Shaping a nanobody against a Bacteroides DUF4248 protein

A glutamate stood out on one helix of the target, a charged residue amid a patch of valine, leucine and tyrosine. The target was a DUF4248 domain-containing protein from Bacteroides, and the binder was a 125-residue nanobody whose only salt bridge to it, at the outset, went to that glutamate. All structures and binding effects described here were computed, not measured.

Target sequence: MNERKIAQEGYVINGFKPFSQLAMEYFPGNPGIDLSRKRMRERIDEDLALAAKLSALGYTSHTTYLSPKMQEIIVLYLGPPYIVVPHIYLTLFDEKKL

Starting nanobody: EVQLVESGGGVVQPGRSLRLSCAASGFTFSDYPMHWVRQAPGKGLEWIGNILDSGSTYYNPSLKSLVTISRDDSTNTLYLQMNSLRAEDTAIYYCARLGILDEDGGTRVVAFEYWGKGTLVTVSS

This is the structural model for those sequences.
């Protein structure tokens, strides 16, 4: 049985965060940080609602640091990386589940 | 105050379809992205997908062709349609809403704060 406390391991937001660090959290299997950033920007751009909410907070394709509120919006829309990344990682490198 | 109640689970044969429902109350349902997750026996949580307040949907790539998420904001109900069910789809299915938890010192945490008790889906012949 999954209990609420176990399921509440969440994404911690503590101040501004480099965009590249968040990108690596969502796309960790890429050979370099540049590709992770590119994939993360693409993921944001393909979600029009997410892109609009981030833009209202001042996000652009040149944003290198994410405010706490930008981080909140990203994670509220995409889900915490530790929950969603296994699916992305498994699709890219191994079709078996973690 | 916030309540999420899943229903529609049961025993189904492989290859069949099943529609799950999640009744929401205690918050303005139309303002929030909603998620479906599941947990198979002995496994960790697996994210199925979400539906945004705009109605846009996103899915776990490994499940994308098998599931459809929809919402009815007039009845505060979230749905999961599952097709071509397989034995590996046996799991407890949860609807969930993310929340923001304030920690000591003003640290913020985004987590699946609100969950239902889940509905069991068993796929067996």
């Amino acid at each position: 049985m999954n209990e609420r406390k176990i399921a509440q391991e969440g994404y911690v937001i503590n101040g501004f965060k480099p965009f590249s660090q968040l990108a690596m959290e969502y796309f960790p299997g890429n050979p370099g940080i540049d590709l992770s950033r590119k994939r993360m920007r693409e993921r944001i751009d393909e979600d029009l609602a997410l892109a609009a909410k981030l833009s209202a907070l001042g996000y652009t394709s040149h944003t290198t640091y994410l405010s706490p509120k930008m981080q909140e919006i990203i994670v509220l829309y995409l889900g915490p990386p530790y929950i969603v990344v296994p699916h992305i990682y498994l699709t890219l490198f191994d079709e078996k589940k973690l | 105050e916030v309540q999420l109640v899943e229903s529609g689970g049961g025993v189904v044969q492989p290859g069949r379809s099943l529609r799950l429902s999640c009744a929401a109350s205690g918050f303005t349902f139309s303002d929030y992205p909603m998620h479906w997750v599941r947990q198979a026996p002995g496994k960790g949580l697996e994210w199925i997908g979400n539906i945004l307040d705009s109605g846009s949907t996103y899915y776990n790539p490994s499940l994308k062709s098998l599931v459809t998420i929809s919402r009815d904001d007039s009845t505060n109900t979230l749905y999961l349609q599952m097709n071509s069910l397989r034995a590996e789809d046996t799991a407890i299915y949860y609807c969930a809403r993310l929340g923001i938890l304030d920690e000591d010192g003003g640290t913020r945490v985004v987590a699946f704060e609100y969950w239902g008790k889940g509905t069991l889906v068993t796929v067996s012949s």

Numbering runs sequentially along each chain, with no antibody scheme. In the starting model, the binder's CDR3 loop lay along a target strand, with R108 and V110 making backbone hydrogen bonds to target I13 and Y11. R108 also paired with the glutamate, target E72. CDR2 met target R43 and Y77, while framework residues L45 and W47 covered target I83.

Each step applied several edits to the incumbent, the best nanobody so far. They were carried forward only if the variant outranked it.

Step 1. The edits were L52Q, V110I and F112L. L52 had rested on target Y77, V110 on target E72, V75 and L76, and F112 on target P80 and I83. The variant ranked lower than the starting design. It could not be placed reliably on the target, perhaps because three hydrophobic contacts had been disturbed at once.

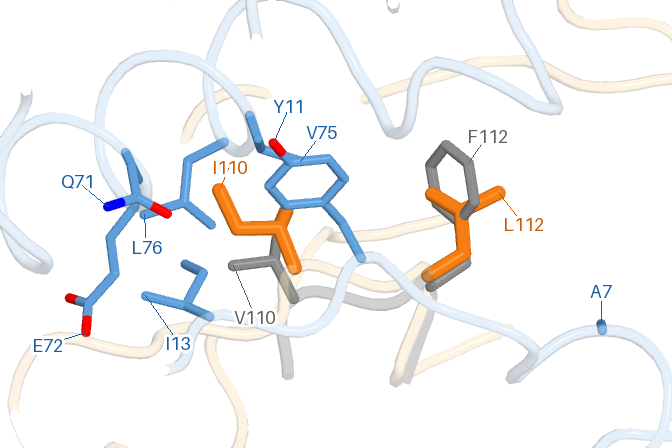
V110I and F112L overlaid on the earlier pose near target Y11, V75 and L76, with old side chains gray, new ones orange and target residues blue. Dashes in these pictures mark polar contacts in a single prediction; the discussion ignores those that don't recur across predictions.

Step 2. F29L, L98F and E113R came together. Of the old residues, only L98 had steady partners, target L76 and P80. Predicted affinity decreased, and the binding pose was uncertain. A rigid ring may have fitted poorly in the space the leucine had filled.

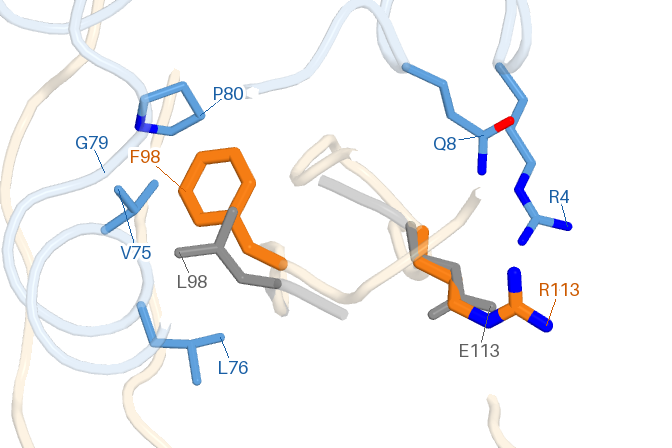
L98F and E113R overlaid on the earlier pose, with target R4, L76 and P80.

Step 3. T107R, V109Y and E113R all fell in CDR3. T107 had grazed target V12, I13 and N14, V109 had lain against target G10 and V12, and E113 had no lasting contact. The variant scored below the incumbent. No dependable pose emerged, though crowding beside the target strand was one possible cause.

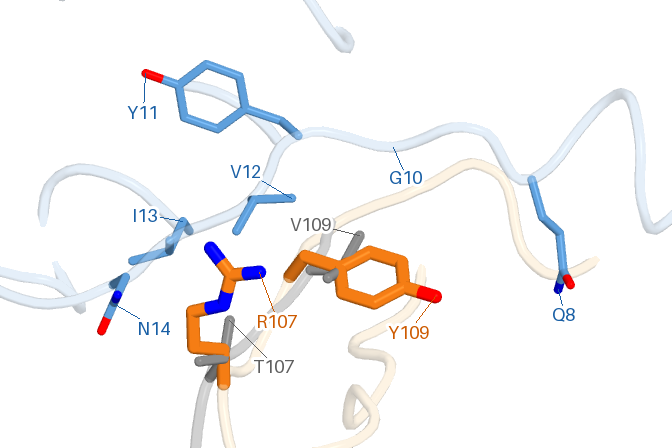
V109Y and T107R on the earlier pose, beside target G10, V12 and N14.

Step 4. L101I changed a residue with no steady partner, and V109Y again replaced the valine over target G10 and V12. The modelled interaction got weaker, with no clear pose. Two losses sharing V109Y cast suspicion on the tyrosine, although neither tested it alone.

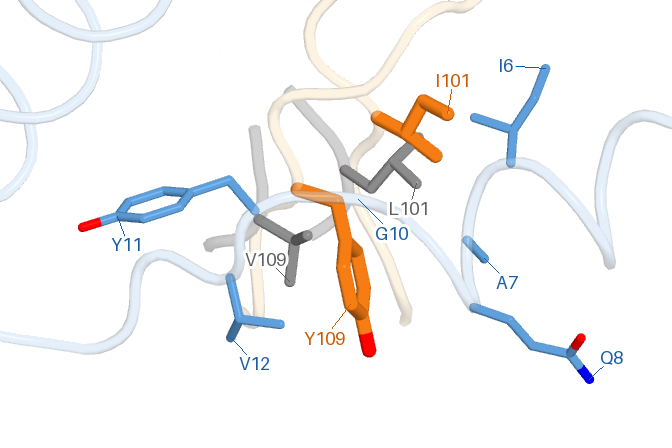
V109Y and L101I with target I6, G10 and V12.

Step 5. This step combined Y58W, V110D and E113H. Y58 had leaned on target R43, V110 had sat against target E72, V75 and L76, and E113 had been free of steady contacts. Predicted affinity decreased sharply, and the pose was unresolved. V110D was the likeliest cause, since it would put a negative charge beside a glutamate and two hydrophobic side chains.

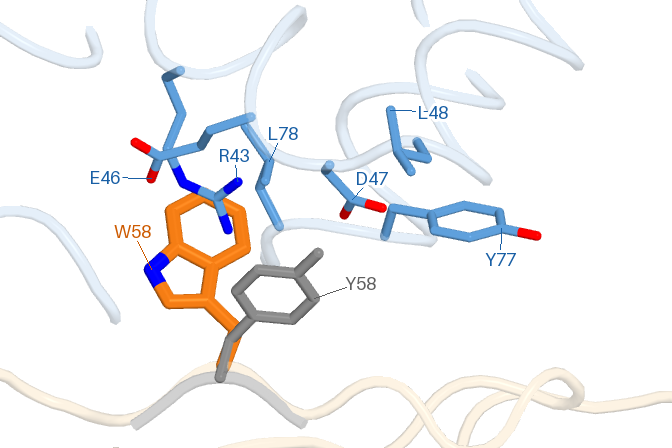
Y58W superimposed on the earlier pose, near target R43, D47 and L78.

Step 6. S54G, A111I and F112V were tried. S54 had brushed target A49, A111 had brushed target Q8 and G10, and F112 had covered target P80 and I83. The design ranked far lower and had no trustworthy pose. Valine was probably too short to replace the ring, and isoleucine may have crowded its surroundings.

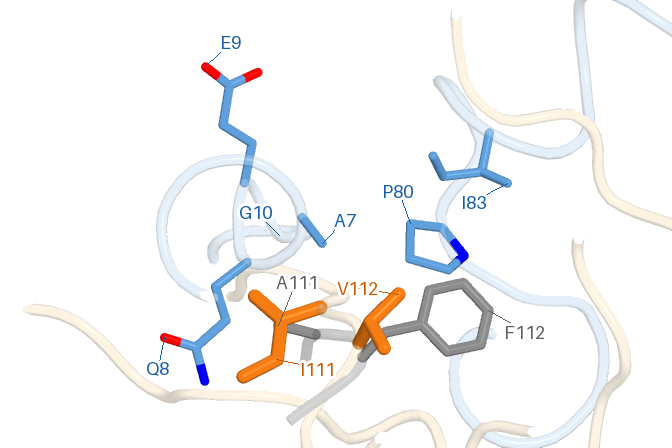
F112V and A111I on the earlier pose, with target G10, P80 and I83.

Step 7. L52F, T107S and V109E altered the leucine on target Y77, the threonine skimming the target strand and the valine on target G10 and V12. The modelled interaction got much weaker. With no reliable pose the cause stayed open, but burying a glutamate in a nonpolar contact would be costly.

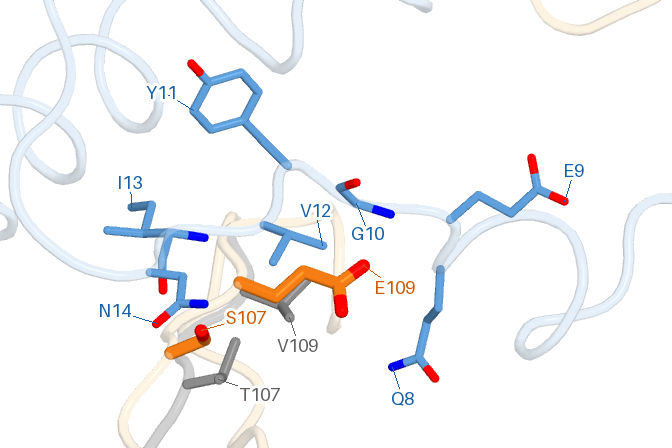
V109E and T107S overlaid on the earlier pose, along target E9, G10 and V12.

Step 8. L98Y replaced the leucine against target L76 and P80, and V109M the valine against target G10 and V12. The pair scored below the incumbent, without a settled pose. Both positions may have preferred their compact, branched side chains.

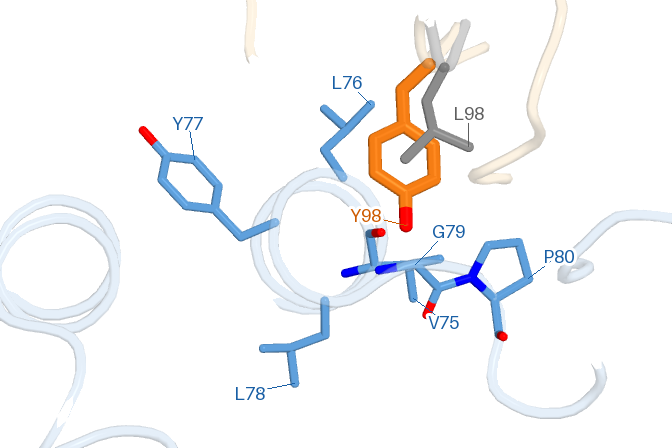
L98Y on the earlier pose, near target L76, G79 and P80.

Step 9. The edits were P33I, T107Y and V109W. P33 had only grazed target L76, as T107 had the strand, while V109 had pressed on target G10 and V12. Predicted affinity decreased steeply, leaving the starting design as the incumbent. The pose was uncertain, but the loss fitted the idea of limited room at binder position 109.

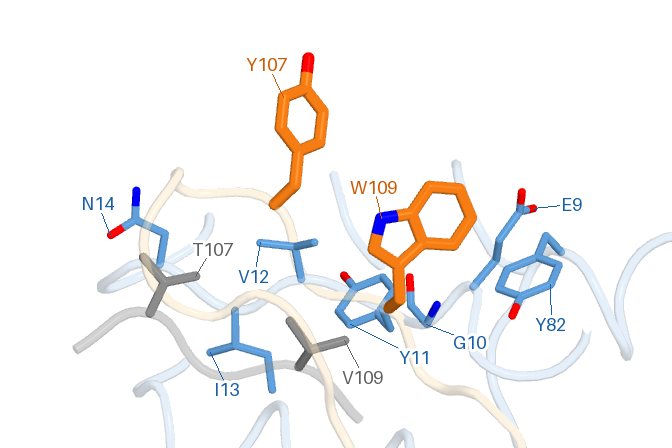
V109W and T107Y superimposed on the earlier pose, with target G10, V12 and N14.

Step 10. L52V shortened the side chain on target Y77, and D102Y replaced an aspartate with no steady contact. The variant ranked higher and became the incumbent. V52 still met target Y77, and Y102 reached target K5. The pose shifted, adding packing of binder Q39, L101 and R108 on target F93, P86 and E72, respectively. The new aromatic contact may have helped, though its share could not be separated from that of L52V.

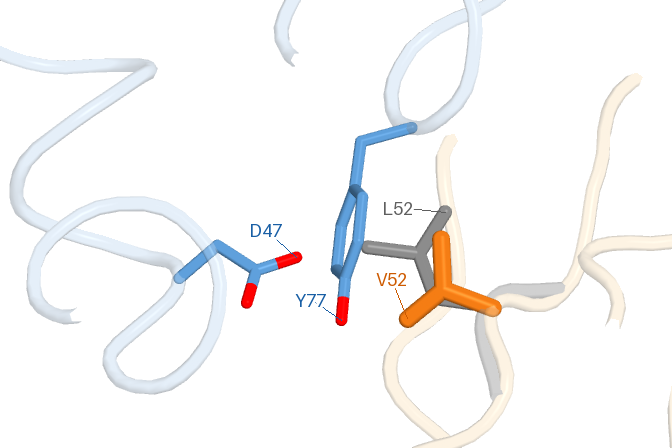
L52V near target D47 and Y77, with the old binder overlaid on the new pose.

Step 11. Y58W, T107F and E113D came next. In the incumbent, Y58 lay on target R43, T107 touched and hydrogen-bonded to target N14, and the E113 backbone bonded to target Y89. The modelled interaction got much stronger, and all three edits were kept. W58 stayed on target R43, F107 spread across target E3, V12 and N14, and D113 only brushed target Y89. Binder P33 and Y94 gained target L76 and L92, and L101 moved from target P86 to E9. Broader ring surfaces plausibly outweighed the lost hydrogen bonds.

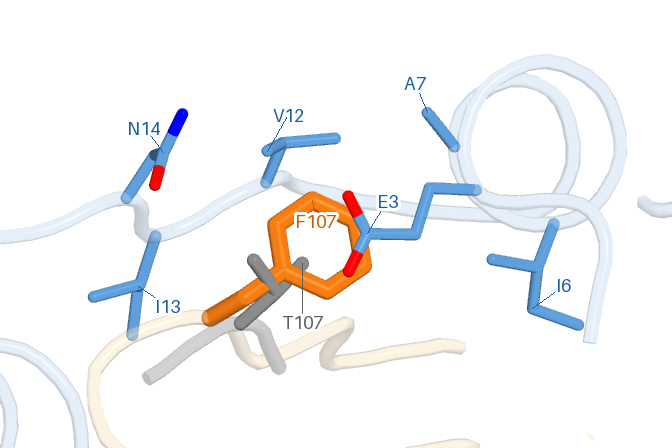
T107F with target E3, V12 and N14.

Step 12. This step made I100L, F107R and R108Y. I100 had contacted target E72 and L76, F107 target E3, V12 and N14, and R108 had held the salt bridge amid target I13, P68 and K69. The result scored far below the incumbent. L100 lost target L76, and R107 lost target E3. Y108 kept the backbone pairing and hydrogen-bonded to target P68 and E72, but these neutral bonds apparently could not offset the missing charge pair and thinner packing.

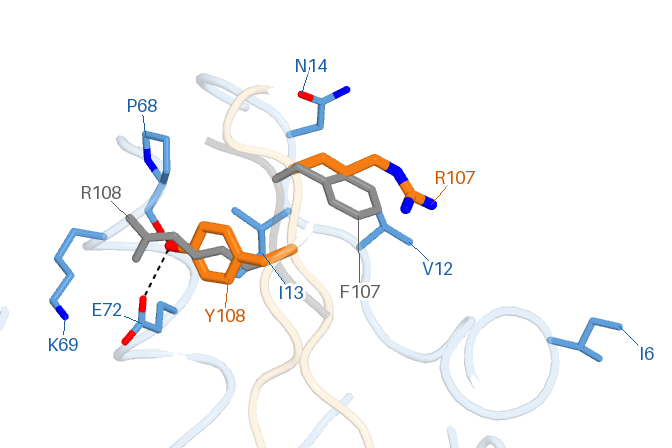
R108Y and F107R among target V12, N14, P68 and E72.

Step 13. W58A, I100R and A111H changed the tryptophan on target R43, the isoleucine on target E72 and L76, and the alanine lightly touching target E9 and G10. Predicted affinity decreased greatly, and no convincing pose remained. Removing a large ring, putting a charge beside a leucine and enlarging a small residue could each have contributed.

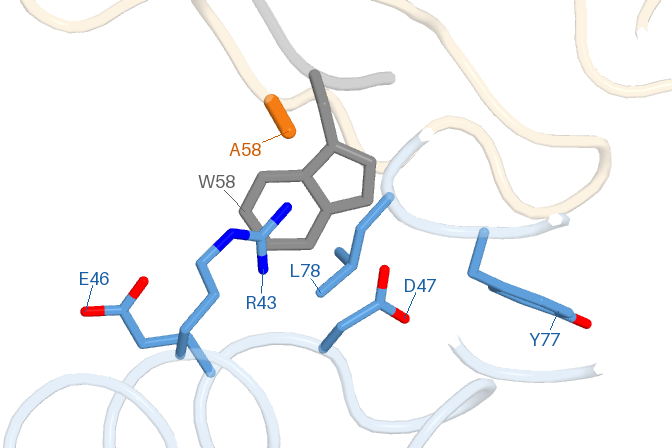
W58A beside target R43, D47 and L78.

Step 14. V52L, W58Y and F107T restored three starting residues. V52 had touched target Y77, W58 target R43, and F107 target E3, V12 and N14. This variant ranked far lower. L52 kept target Y77, but Y58 moved to target D47 and T107 scarcely reached the strand. Binder P33, V37 and Y94 also lost contacts. The result suggested that W58, F107 or both mattered considerably.

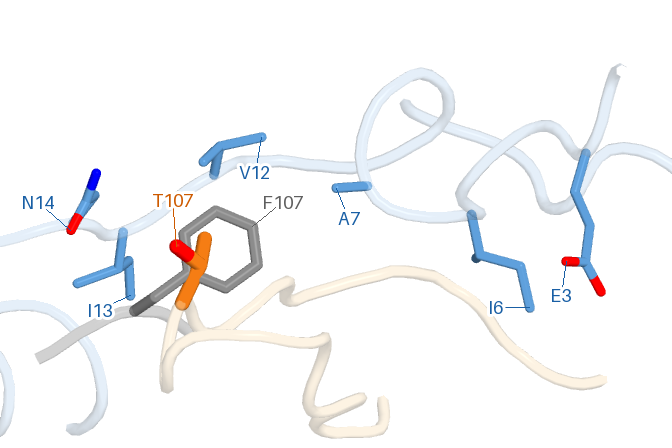
F107T near target E3, V12, I13 and N14.

Step 15. Y102D, F107T and V109I were combined. In the incumbent, Y102 now rested on target I6, F107 on target E3, V12 and N14, and V109 on target I6 and G10. The modelled interaction became far weaker. D102 found no steady partner, T107 made only glancing contact, and I109 retained just target G10. Uncovering the target's first helix was a likely cost.

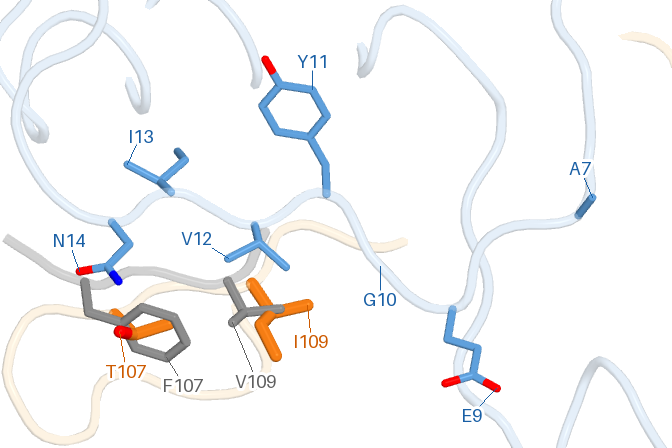
F107T and V109I with target G10, V12 and N14.

Step 16. W58Y changed the ring on target R43, and Y102E the ring on target I6. The design scored far below the incumbent. Y58 actually touched more, meeting target R43, D47, Y77 and L78 and hydrogen-bonding to D47, so its contacts did not explain the loss. E102 had no lasting partner, and binder L101 and Y94 lost target E9 and L92, which seemed the more likely explanation.

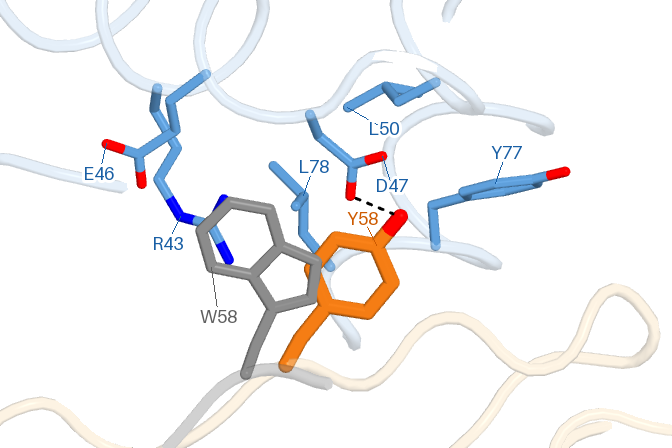
W58Y among target R43, D47, Y77 and L78.

Step 17. The edits were Y102N, R108Y and F112Y. Y102 had covered target I6, R108 had paired with target E72, and F112 had lain on target P80 and I83. A large decrease in predicted affinity followed. Y112 kept both partners, but N102 had none, and Y108 lost target K69 and E72 while keeping its backbone bond. That pointed toward binder positions 102 and 108, without clearing F112Y.

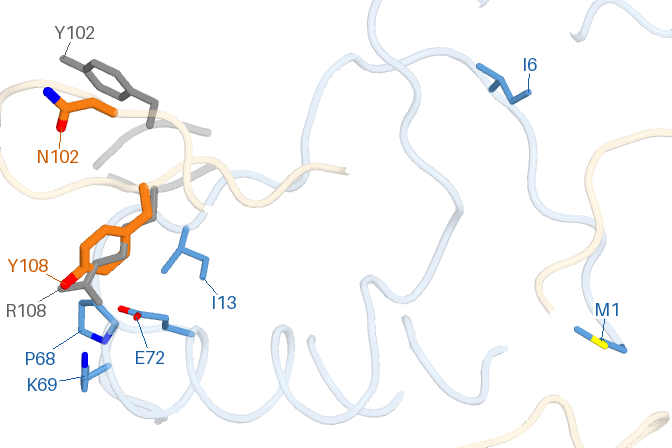
R108Y and Y102N with target I6, I13, P68 and E72.

Step 18. F29L, V52Y and E103S were made together. F29 had no steady contact, V52 had touched target Y77, and E103 had sat near the like charge of target E72. The variant ranked higher and became the incumbent. Y52 spanned target L76 and Y77, binder Y94 gained a hydrogen bond to the backbone of target L92, and neither L29 nor S103 had a steady partner. Wider packing, relief of repulsion or both may have accounted for the gain.

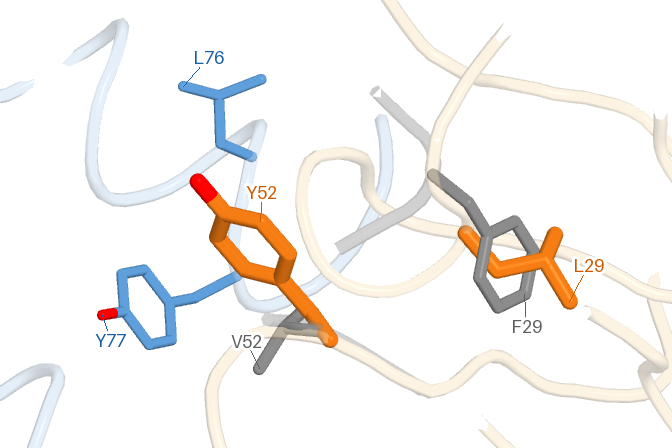
V52Y and F29L, with target L76 and Y77.

The design from step 18 was the best overall, ranking far higher than the start and with a confidently predicted interface. It carried F29L, L52Y, Y58W, D102Y, E103S, T107F and E113D.

Final nanobody: EVQLVESGGGVVQPGRSLRLSCAASGFTLSDYPMHWVRQAPGKGLEWIGNIYDSGSTWYNPSLKSLVTISRDDSTNTLYLQMNSLRAEDTAIYYCARLGILYSDGGFRVVAFDYWGKGTLVTVSS

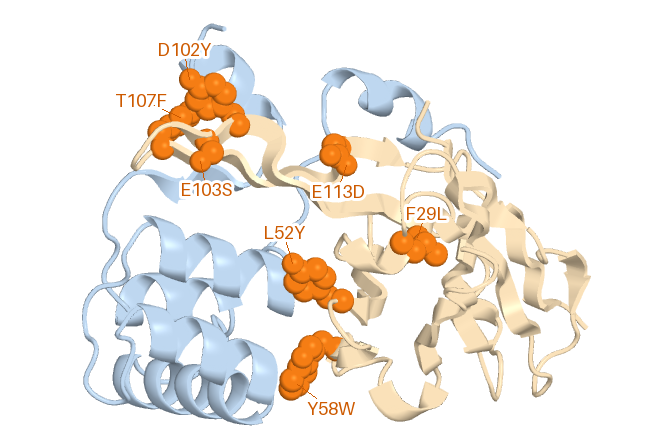
The whole final complex, with the target pale blue, the binder pale orange and side chains that differ from the start as orange spheres.

Against this target, the predictions favored a CDR3 paired by its backbone with target Y11, I13 and G15, through binder V110, R108 and G106. Along that stretch they favored phenylalanine at 107 over target V12 and N14, arginine at 108 for the salt bridge to target E72, and compact valines at 109 and 110. Binder L98, I100 and F112 supplied hydrophobic cover for target L76, P80 and I83, and the framework extended it over target I83 and F93 through L45, W47, Y94 and W115.

Around that core, the predictions favored aromatic side chains on the binder: Y52 on target L76 and Y77, W58 on target R43 and L78, and Y102 on target I6. Because edits always came in groups, these preferences were inferred from patterns across steps. The changes to avoid in the binder, on the same evidence, were larger or acidic residues at 109 and 110, bulk at 111, rings at 98, smaller side chains at 112, loss of the rings at 102 and 107, and loss of the positive charge facing target E72.